The target is an antibiotic biosynthesis monooxygenase from Rhodobacterales.

Target sequence: MIVRIWQGWTTHENADAYEHLLTTKIIPAILAKEIPGLLDVEVFRRETEDETEFMTKYSFDKMDSVKLMAGGDPEKSFVPEEAQRVLKRFETFARHFEKKY

Starting nanobody, numbered sequentially along its chain: QVQLVESGGGLVQPGGSLRLSCAASGSSPSLNLMGWYRQAPGKQRELVAHITRRGLKFYADSVKGRFTISRDNAKNTVYLQMNSLKPEDTAVYYCNEYTVDDGVLFMPNLDIYVSWGQGTQVTVSS

Predicted starting complex, target first:
């Protein structure tokens, strides 16, 4: 099992808007594709002193399945323009981990 | 082209239960992702729950542990079991269906198409 991790940060004021966009548009679009080998999608949120941090976690059966979603360069992230308008900063890469336990 | 018809709404006392149904008919869409939204008077429509064809589920925090989404793919029907109902659950509940353009990579192509039902009223009142 492979997990794909990506992180983005908002101002505290934009946090709810980004969460709404993520849960009602971005993630639904991904889920509606029915990507073979995509097993789960999870979103995590925490407040820090200056920012709200978001982490997305995609669970896949194998790396080939990641490439169906991410294309030939699976480590590159693609952040929609609408999301960029509410994010303060974000990772341009996603990291992949093999689940060991 | 897809028609979504909700049923099962009504008036119920706090702590009661209702089961909503949404049947899809018409052209045979993918029905990859189906969901429930609700809208109270004067508020924006909000996501309640959604479920993929393979059974991956999401719930809004306000309904976790009280509501259960399920689907019967043979009947093209999605259900929302609502338990422990509260007055703040009073709203029009809408079923929807998301469809995406097949063959498009995840990013930057997040084109989705959404079909909505006409809604069913749920009123939770003493």
């Amino acid at each position: 099992m492979i997990v794909r991790i990506w992180q983005g940060w908002t101002t505290h004021e934009n946090a709810d808007a980004y969460e709404h966009l993520l849960t009602t548009k971005i993630i639904p679009a991904i889920l509606a594709k029915e990507i073979p080998g995509l097993l789960d999608v999870e979103v995590f949120r925490r407040e820090t002193e200056d920012e709200t941090e978001f982490m997305t976690k995609y669970s896949f059966d194998k790396m080939d399945s990641v490439k169906l979603m991410a294309g030939g360069d699976p480590e590159k992230s693609f952040v929609p323009e609408e999301a960029q308008r509410v994010l303060k900063r974000f990772e341009t890469f996603a990291r992949h981990f093999e689940k060991k336990y | 082209q897809v028609q979504l018809v909700e049923s099962g709404g009504g008036l119920v006392q706090p702590g009661g239960s209702l089961r909503l149904s949404c049947a899809a008919s018409g052209s045979s869409p993918s029905l990859n992702l189906m969901g429930w939204y609700r809208q109270a008077p004067g508020k924006q429509r909000e996501l309640v729950a959604h479920i993929t064809r393979r059974g991956l589920k999401f719930y809004a925090d306000s309904v976790k542990g009280r509501f259960t989404i399920s689907r019967d793919n043979a009947k093209n029907t999605v259900y929302l079991q609502m338990n422990s109902l509260k007055p703040e659950d009073t709203a029009v509940y809408y079923c929807n269906e998301y469809t995406v353009d097949d063959g498009v990579l995840f990013m930057p192509n997040l084109d989705i198409y959404v079909s909505w039902g006409q809604g069913t009223q749920v009123t939770v009142s003493s």

None of these binders has been made or assayed, so every structure and outcome is a prediction.

Step 1 makes the swaps R53Y, L56R and K57T in the binder's CDR2. The backbone of Arg53 hydrogen-bonds to target Glu34, Leu56 rests against target Leu39, and Lys57 has no lasting partner. Computationally, the variant binds less well than its parent, the best design so far. Arg56 adds hydrogen bonds to the backbone of target Leu38 and Leu39, but Tyr53 only grazes target Glu34, and binder Thr52 leaves target Leu31. The new polar bonds may not repay those losses. The parent stays.

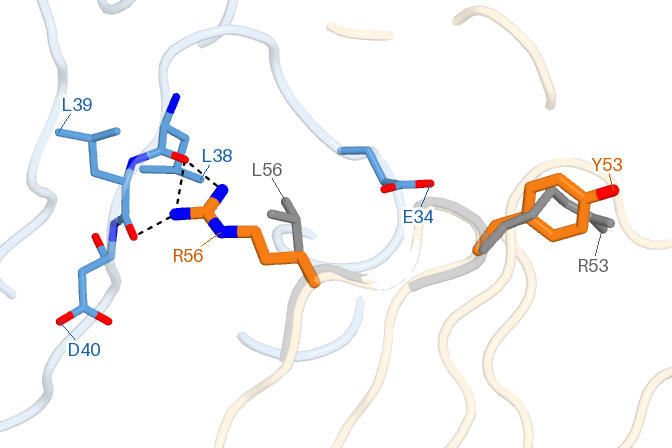
L56R and R53Y near target Glu34, Leu38 and Leu39, with old side chains gray, new ones orange and target residues blue. Here and below, any dashes link polar atoms that lie close in one sampled model; a bond that most other predictions lack is treated as absent in the text.

Step 2 combines L31R in CDR1, R53Y in CDR2 and P108Q in CDR3. Of the old binder residues, only Arg53 holds the target, at Glu34. Carrying these swaps, the nanobody is probably a stronger binder than the parent. Arg31 hydrogen-bonds to the backbone of target Lys33, Tyr53 keeps the backbone bond to target Glu34 and lies against it, and Gln108 meets target Phe78. Engaging two idle positions plausibly helps, though credit cannot be divided. All three swaps carry forward.

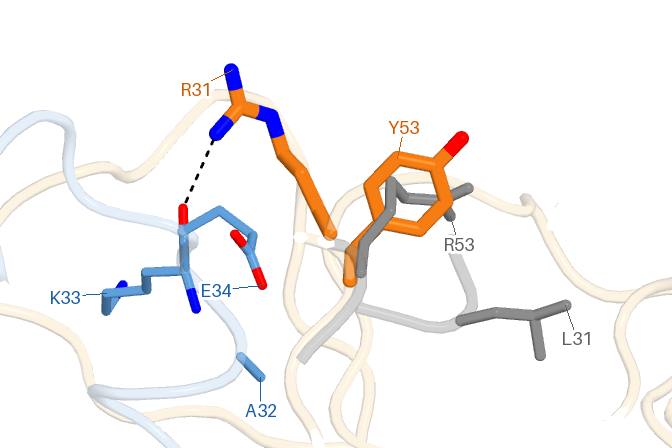
L31R and R53Y beside target Ala32, Lys33 and Glu34.

Step 3 tries R31E, Q108D and N109L. Binder Arg31 bonds to the backbone of target Lys33, Gln108 touches target Phe78, and the backbone of Asn109 also bonds to that lysine. Predicted affinity falls sharply. All three contacts vanish, and Glu31 sits against target Glu34, where like charges probably repel. The parent stays.

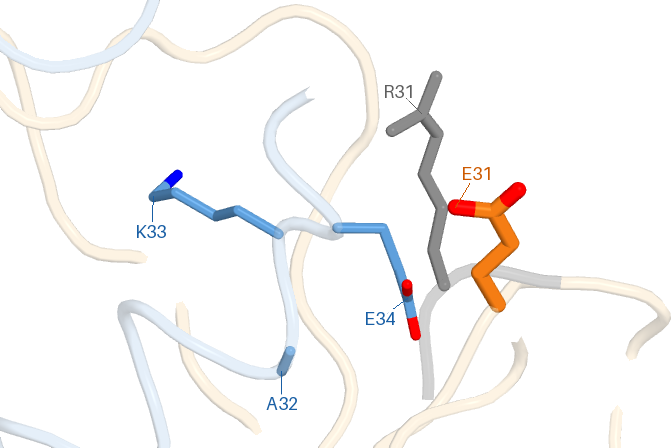
R31E near target Ala32, Lys33 and Glu34.

Step 4 makes L33A, L105F and I112V. In CDR1, Leu33 nestles against Pro28, Leu31 and Ala32 of a target helix. In CDR3, Leu105 brushes target Lys33, Ile35 and Leu68, while Ile112 contacts target Lys25 and Ala29. The change seems to hurt predicted binding badly, and no reliable binding arrangement emerges. Shortening two side chains may leave the helix poorly covered. The swaps are dropped.

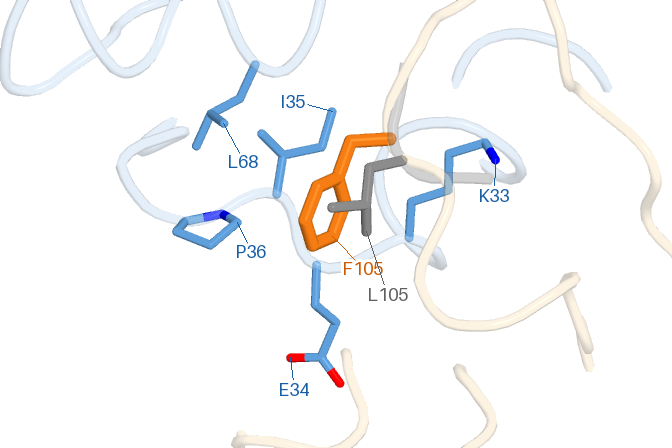
L105F with target Lys33, Ile35 and Leu68.

Step 5 pairs T52D with F106L. Binder Thr52 lies against target Leu31, and Phe106 against target Met69. Computationally, the pair binds far less well than the parent, and its placement is uncertain. Burying aspartate's charge against a leucine is a plausible cost, although the second swap may contribute. Neither is kept.

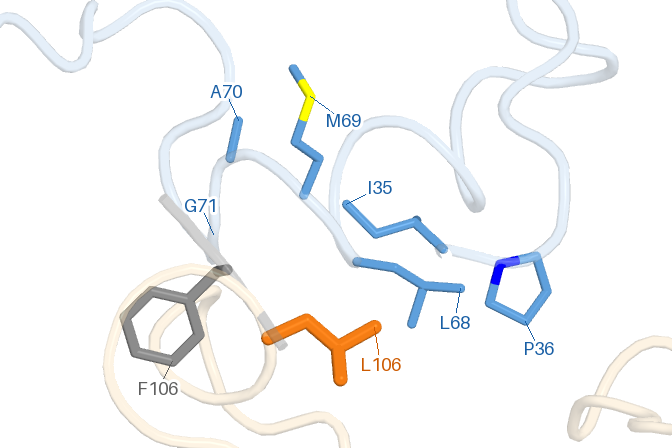
F106L near target Leu68 and Met69.

Step 6 introduces L33F, Y53T and L105F. Binder Leu33 covers the target helix, Tyr53 holds target Glu34, and Leu105 skims target Ile35 and its neighbors. The variant is probably a much weaker binder than the parent, with no dependable docking. Phenylalanine preserves hydrophobicity but may be too bulky at either leucine's site. The parent stays.

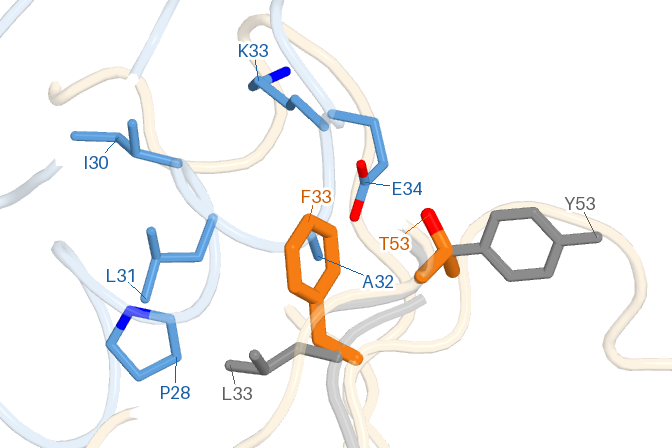
L33F and Y53T laid onto the earlier design's pose, near target Pro28, Leu31, Ala32 and Glu34.

Step 7 changes CDR3 with G103S, F106S and N109D. Binder Gly103 has no regular contact, Phe106 leans on target Met69, and Asn109 bonds through its backbone to target Lys33. Predicted affinity goes up. Ser106 gives up the methionine contact for a backbone bond to target Lys33, Asp109 keeps its own bond, and Ser103 remains free. The loop may now cradle the lysine better, with aspartate complementing its positive charge. This design becomes the parent.

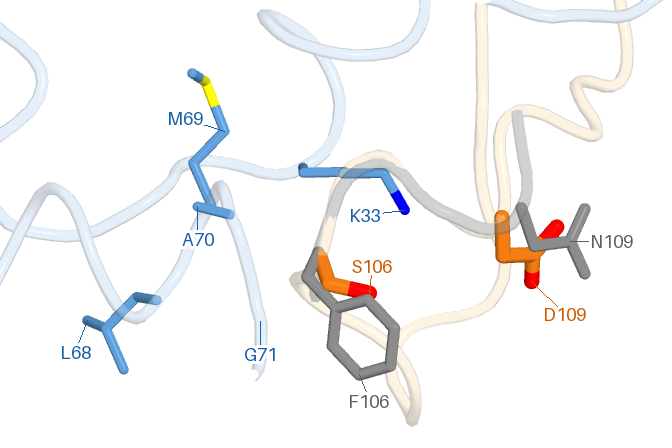
F106S and N109D with target Lys33 and Met69.

Step 8 makes L33Q and T52N. Both old binder residues touch target Leu31, and Leu33 also reaches target Pro28 and Ala32. The change seems very damaging to predicted binding, leaving the nanobody without a clear position. Amides are probably poor partners for this nonpolar patch, where their hydrogen-bonding groups would go unsatisfied. Both swaps are discarded.

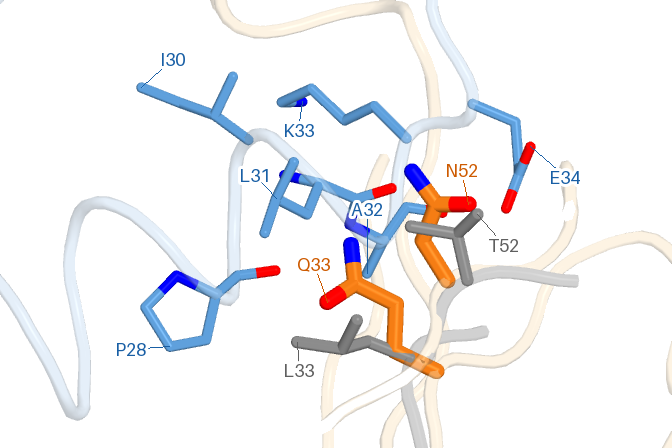
L33Q and T52N laid onto the earlier design's pose, near target Pro28, Leu31 and Ala32.

Step 9 tries L33Y and Y53N, replacing the binder's leucine on the target helix and its tyrosine on target Glu34. Computationally, the variant compares very unfavorably with the parent and cannot be placed with confidence. Smaller, polar and aromatic replacements for binder Leu33 have now all fared poorly, suggesting a close fit, though each came with other swaps. The parent stays.

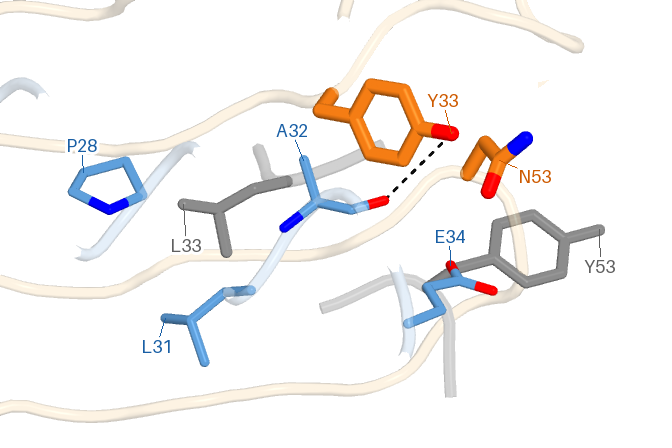
L33Y and Y53N with target Pro28, Leu31, Ala32 and Glu34.

Step 10 alters CDR1 with R31M and N32V. Binder Arg31 bonds to the backbone of target Lys33, while Asn32 only brushes target Ala32 and Glu34. With these swaps, the nanobody is probably a far weaker binder. Val32 sits more closely against both partners, but Met31 finds none. Methionine cannot donate arginine's hydrogen bond, and the extra packing apparently does not compensate. Neither swap survives.

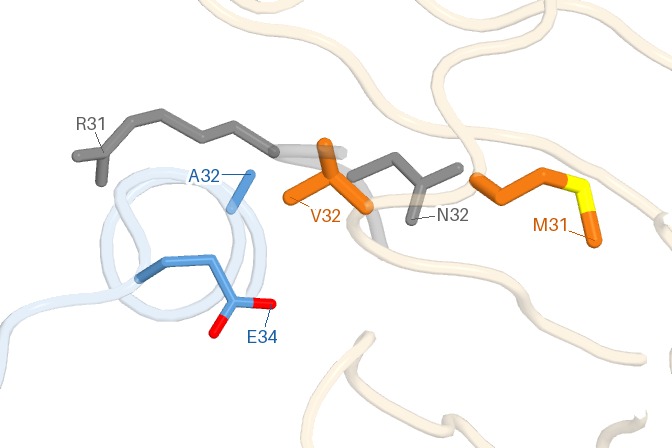
R31M and N32V beside target Ala32 and Glu34.

Step 11 combines N32F, Y53R and L56N. Binder Asn32 lightly touches target Ala32 and Glu34, Tyr53 holds that glutamate, and Leu56 contacts target Leu39. Predicted affinity drops steeply. The nanobody shifts, all three new residues merely graze the target, and CDR3 loses backbone bonds to target Lys33 and Met69. Weaker packing by CDR2 may unseat the other loops. The parent stays.

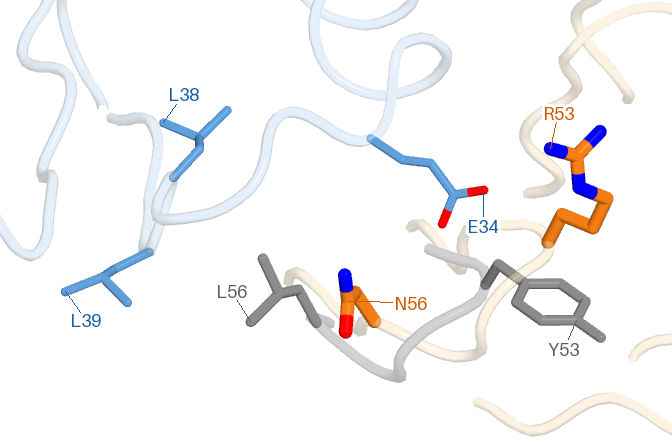
Y53R and L56N near target Glu34, Leu38 and Leu39.

Step 12 makes R31E, D109Q and I112E. Binder Arg31 and Asp109 both bond to target Lys33, and Ile112 rests on target Ala29. The change seems to hurt greatly in the prediction. The binder moves, Gln109 and Glu112 disengage, and Glu31 hardly reaches target Glu34. Losing bonds to the lysine while putting a charge at a nonpolar contact could explain the result. The swaps are dropped.

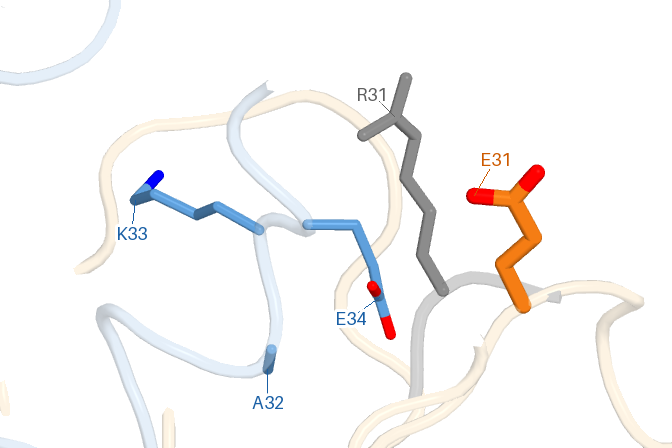
R31E with target Ala32, Lys33 and Glu34.

Step 13 tries L33F, V104T and D109G. Binder Leu33 sits on the target helix, while Val104 and Asp109 make backbone bonds to target Lys33. Computationally, the variant binds much less favorably than the parent, with no trustworthy arrangement. The aromatic ring may crowd the helix, and glycine may loosen CDR3. The parent stays.

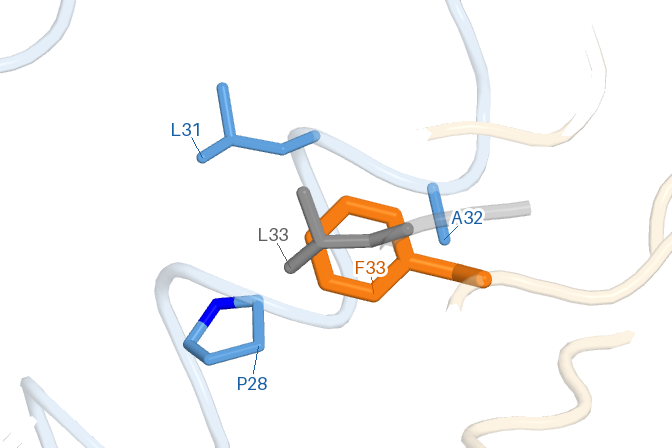
L33F with target Pro28, Leu31 and Ala32.

Step 14 pairs V104D with I112L. The backbone of binder Val104 bonds to target Lys33, and Ile112 touches target Ala29. Carrying both swaps, the nanobody is probably a stronger binder than the parent. Asp104 preserves the bond and adds negative charge near the lysine, while Leu112 spreads across target Lys25, Pro28 and Ala29. Binder Leu105 also settles onto target Leu68. Better charge pairing, better shape or both may be responsible. The pair carries forward.

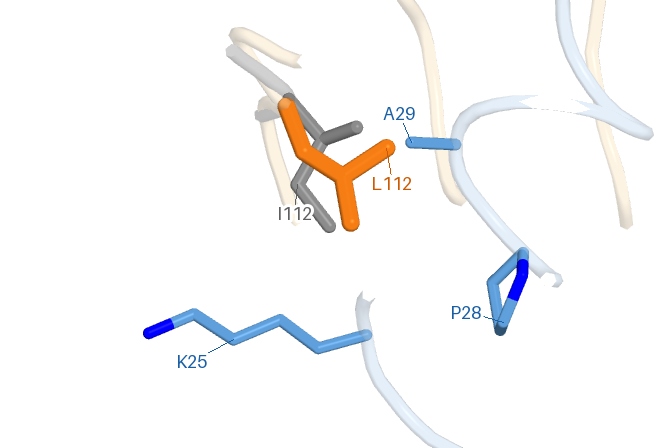
I112L against target Lys25, Pro28 and Ala29.

Step 15 makes R54I, D104S and L105G. Binder Arg54 forms a salt bridge with target Glu34 and bonds to the backbone of target Ile35. Asp104 bonds to target Lys33, and Leu105 fits against target Lys33, Ile35 and Leu68. Predicted affinity goes far down. Ile54 scarcely touches the glutamate, and Ser104 and Gly105 lose hold. A new salt bridge from binder Asp102 to target Lys33 apparently cannot replace so much. The parent stays.

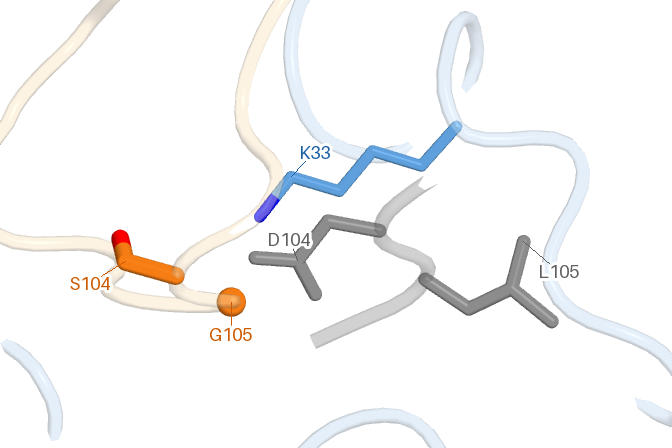
L105G and D104S near target Lys33.

Step 16 tries Y53E and S106T. Binder Tyr53 lies against target Glu34 and bonds to it through the backbone, while Ser106 makes a backbone bond to target Lys33. The change seems to hurt predicted binding. Both bonds persist, but Glu53 brings its negative charge close to target Glu34, and binder Leu105 slips off target Ile35 and Leu68. Repulsion and lost packing are both plausible causes. The parent stays.

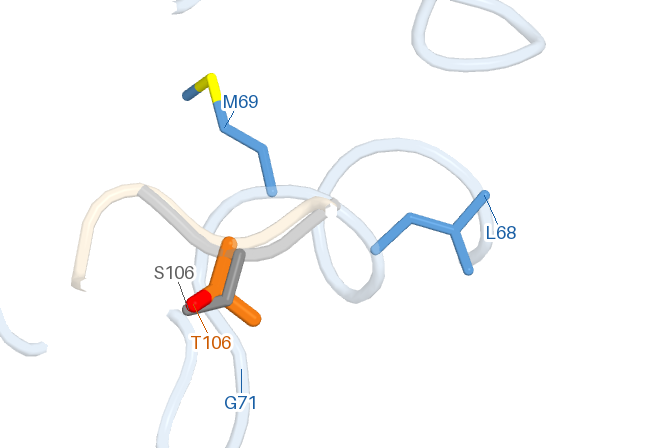
S106T near target Leu68, Met69 and Gly71.

The best design is the one from step 14, carrying L31R, R53Y, G103S, V104D, F106S, P108Q, N109D and I112L. It is predicted to bind far better than the starting nanobody, with a confidently modelled interface.

Final sequence: QVQLVESGGGLVQPGGSLRLSCAASGSSPSRNLMGWYRQAPGKQRELVAHITYRGLKFYADSVKGRFTISRDNAKNTVYLQMNSLKPEDTAVYYCNEYTVDDSDLSMQDLDLYVSWGQGTQVTVSS

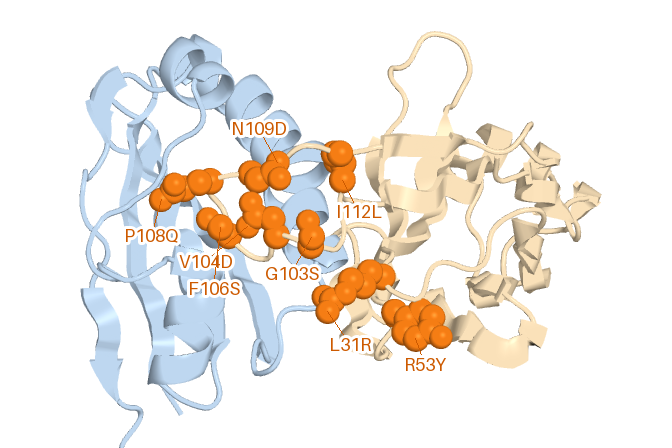
The final complex, with the target pale blue, the binder pale orange and the side chains that differ from the start as orange spheres.

Because the swaps came in groups, the preferences of single positions are inferred. The predictions favor a binder that covers the target's Pro28, Ala29, Leu31 and Ala32 with medium-sized nonpolar side chains, notably leucines at binder positions 33 and 112, with threonine at 52. At target Lys33, they favor backbone bonds from binder Asp104, Ser106 and Asp109, plus a bond from binder Arg31 to the lysine's backbone. Target Glu34 suits a salt bridge from binder Arg54 and packing from Tyr53. Around this core, binder Leu56 covers target Leu39, Leu105 covers target Ile35 and Leu68, and Met107 reaches target Ile30, Met69 and Phe78. The predictions argue against acidic residues at binder positions 31 and 53 beside target Glu34, charges or amides on the nonpolar helix face, and replacing binder Leu33 with a smaller or aromatic side chain.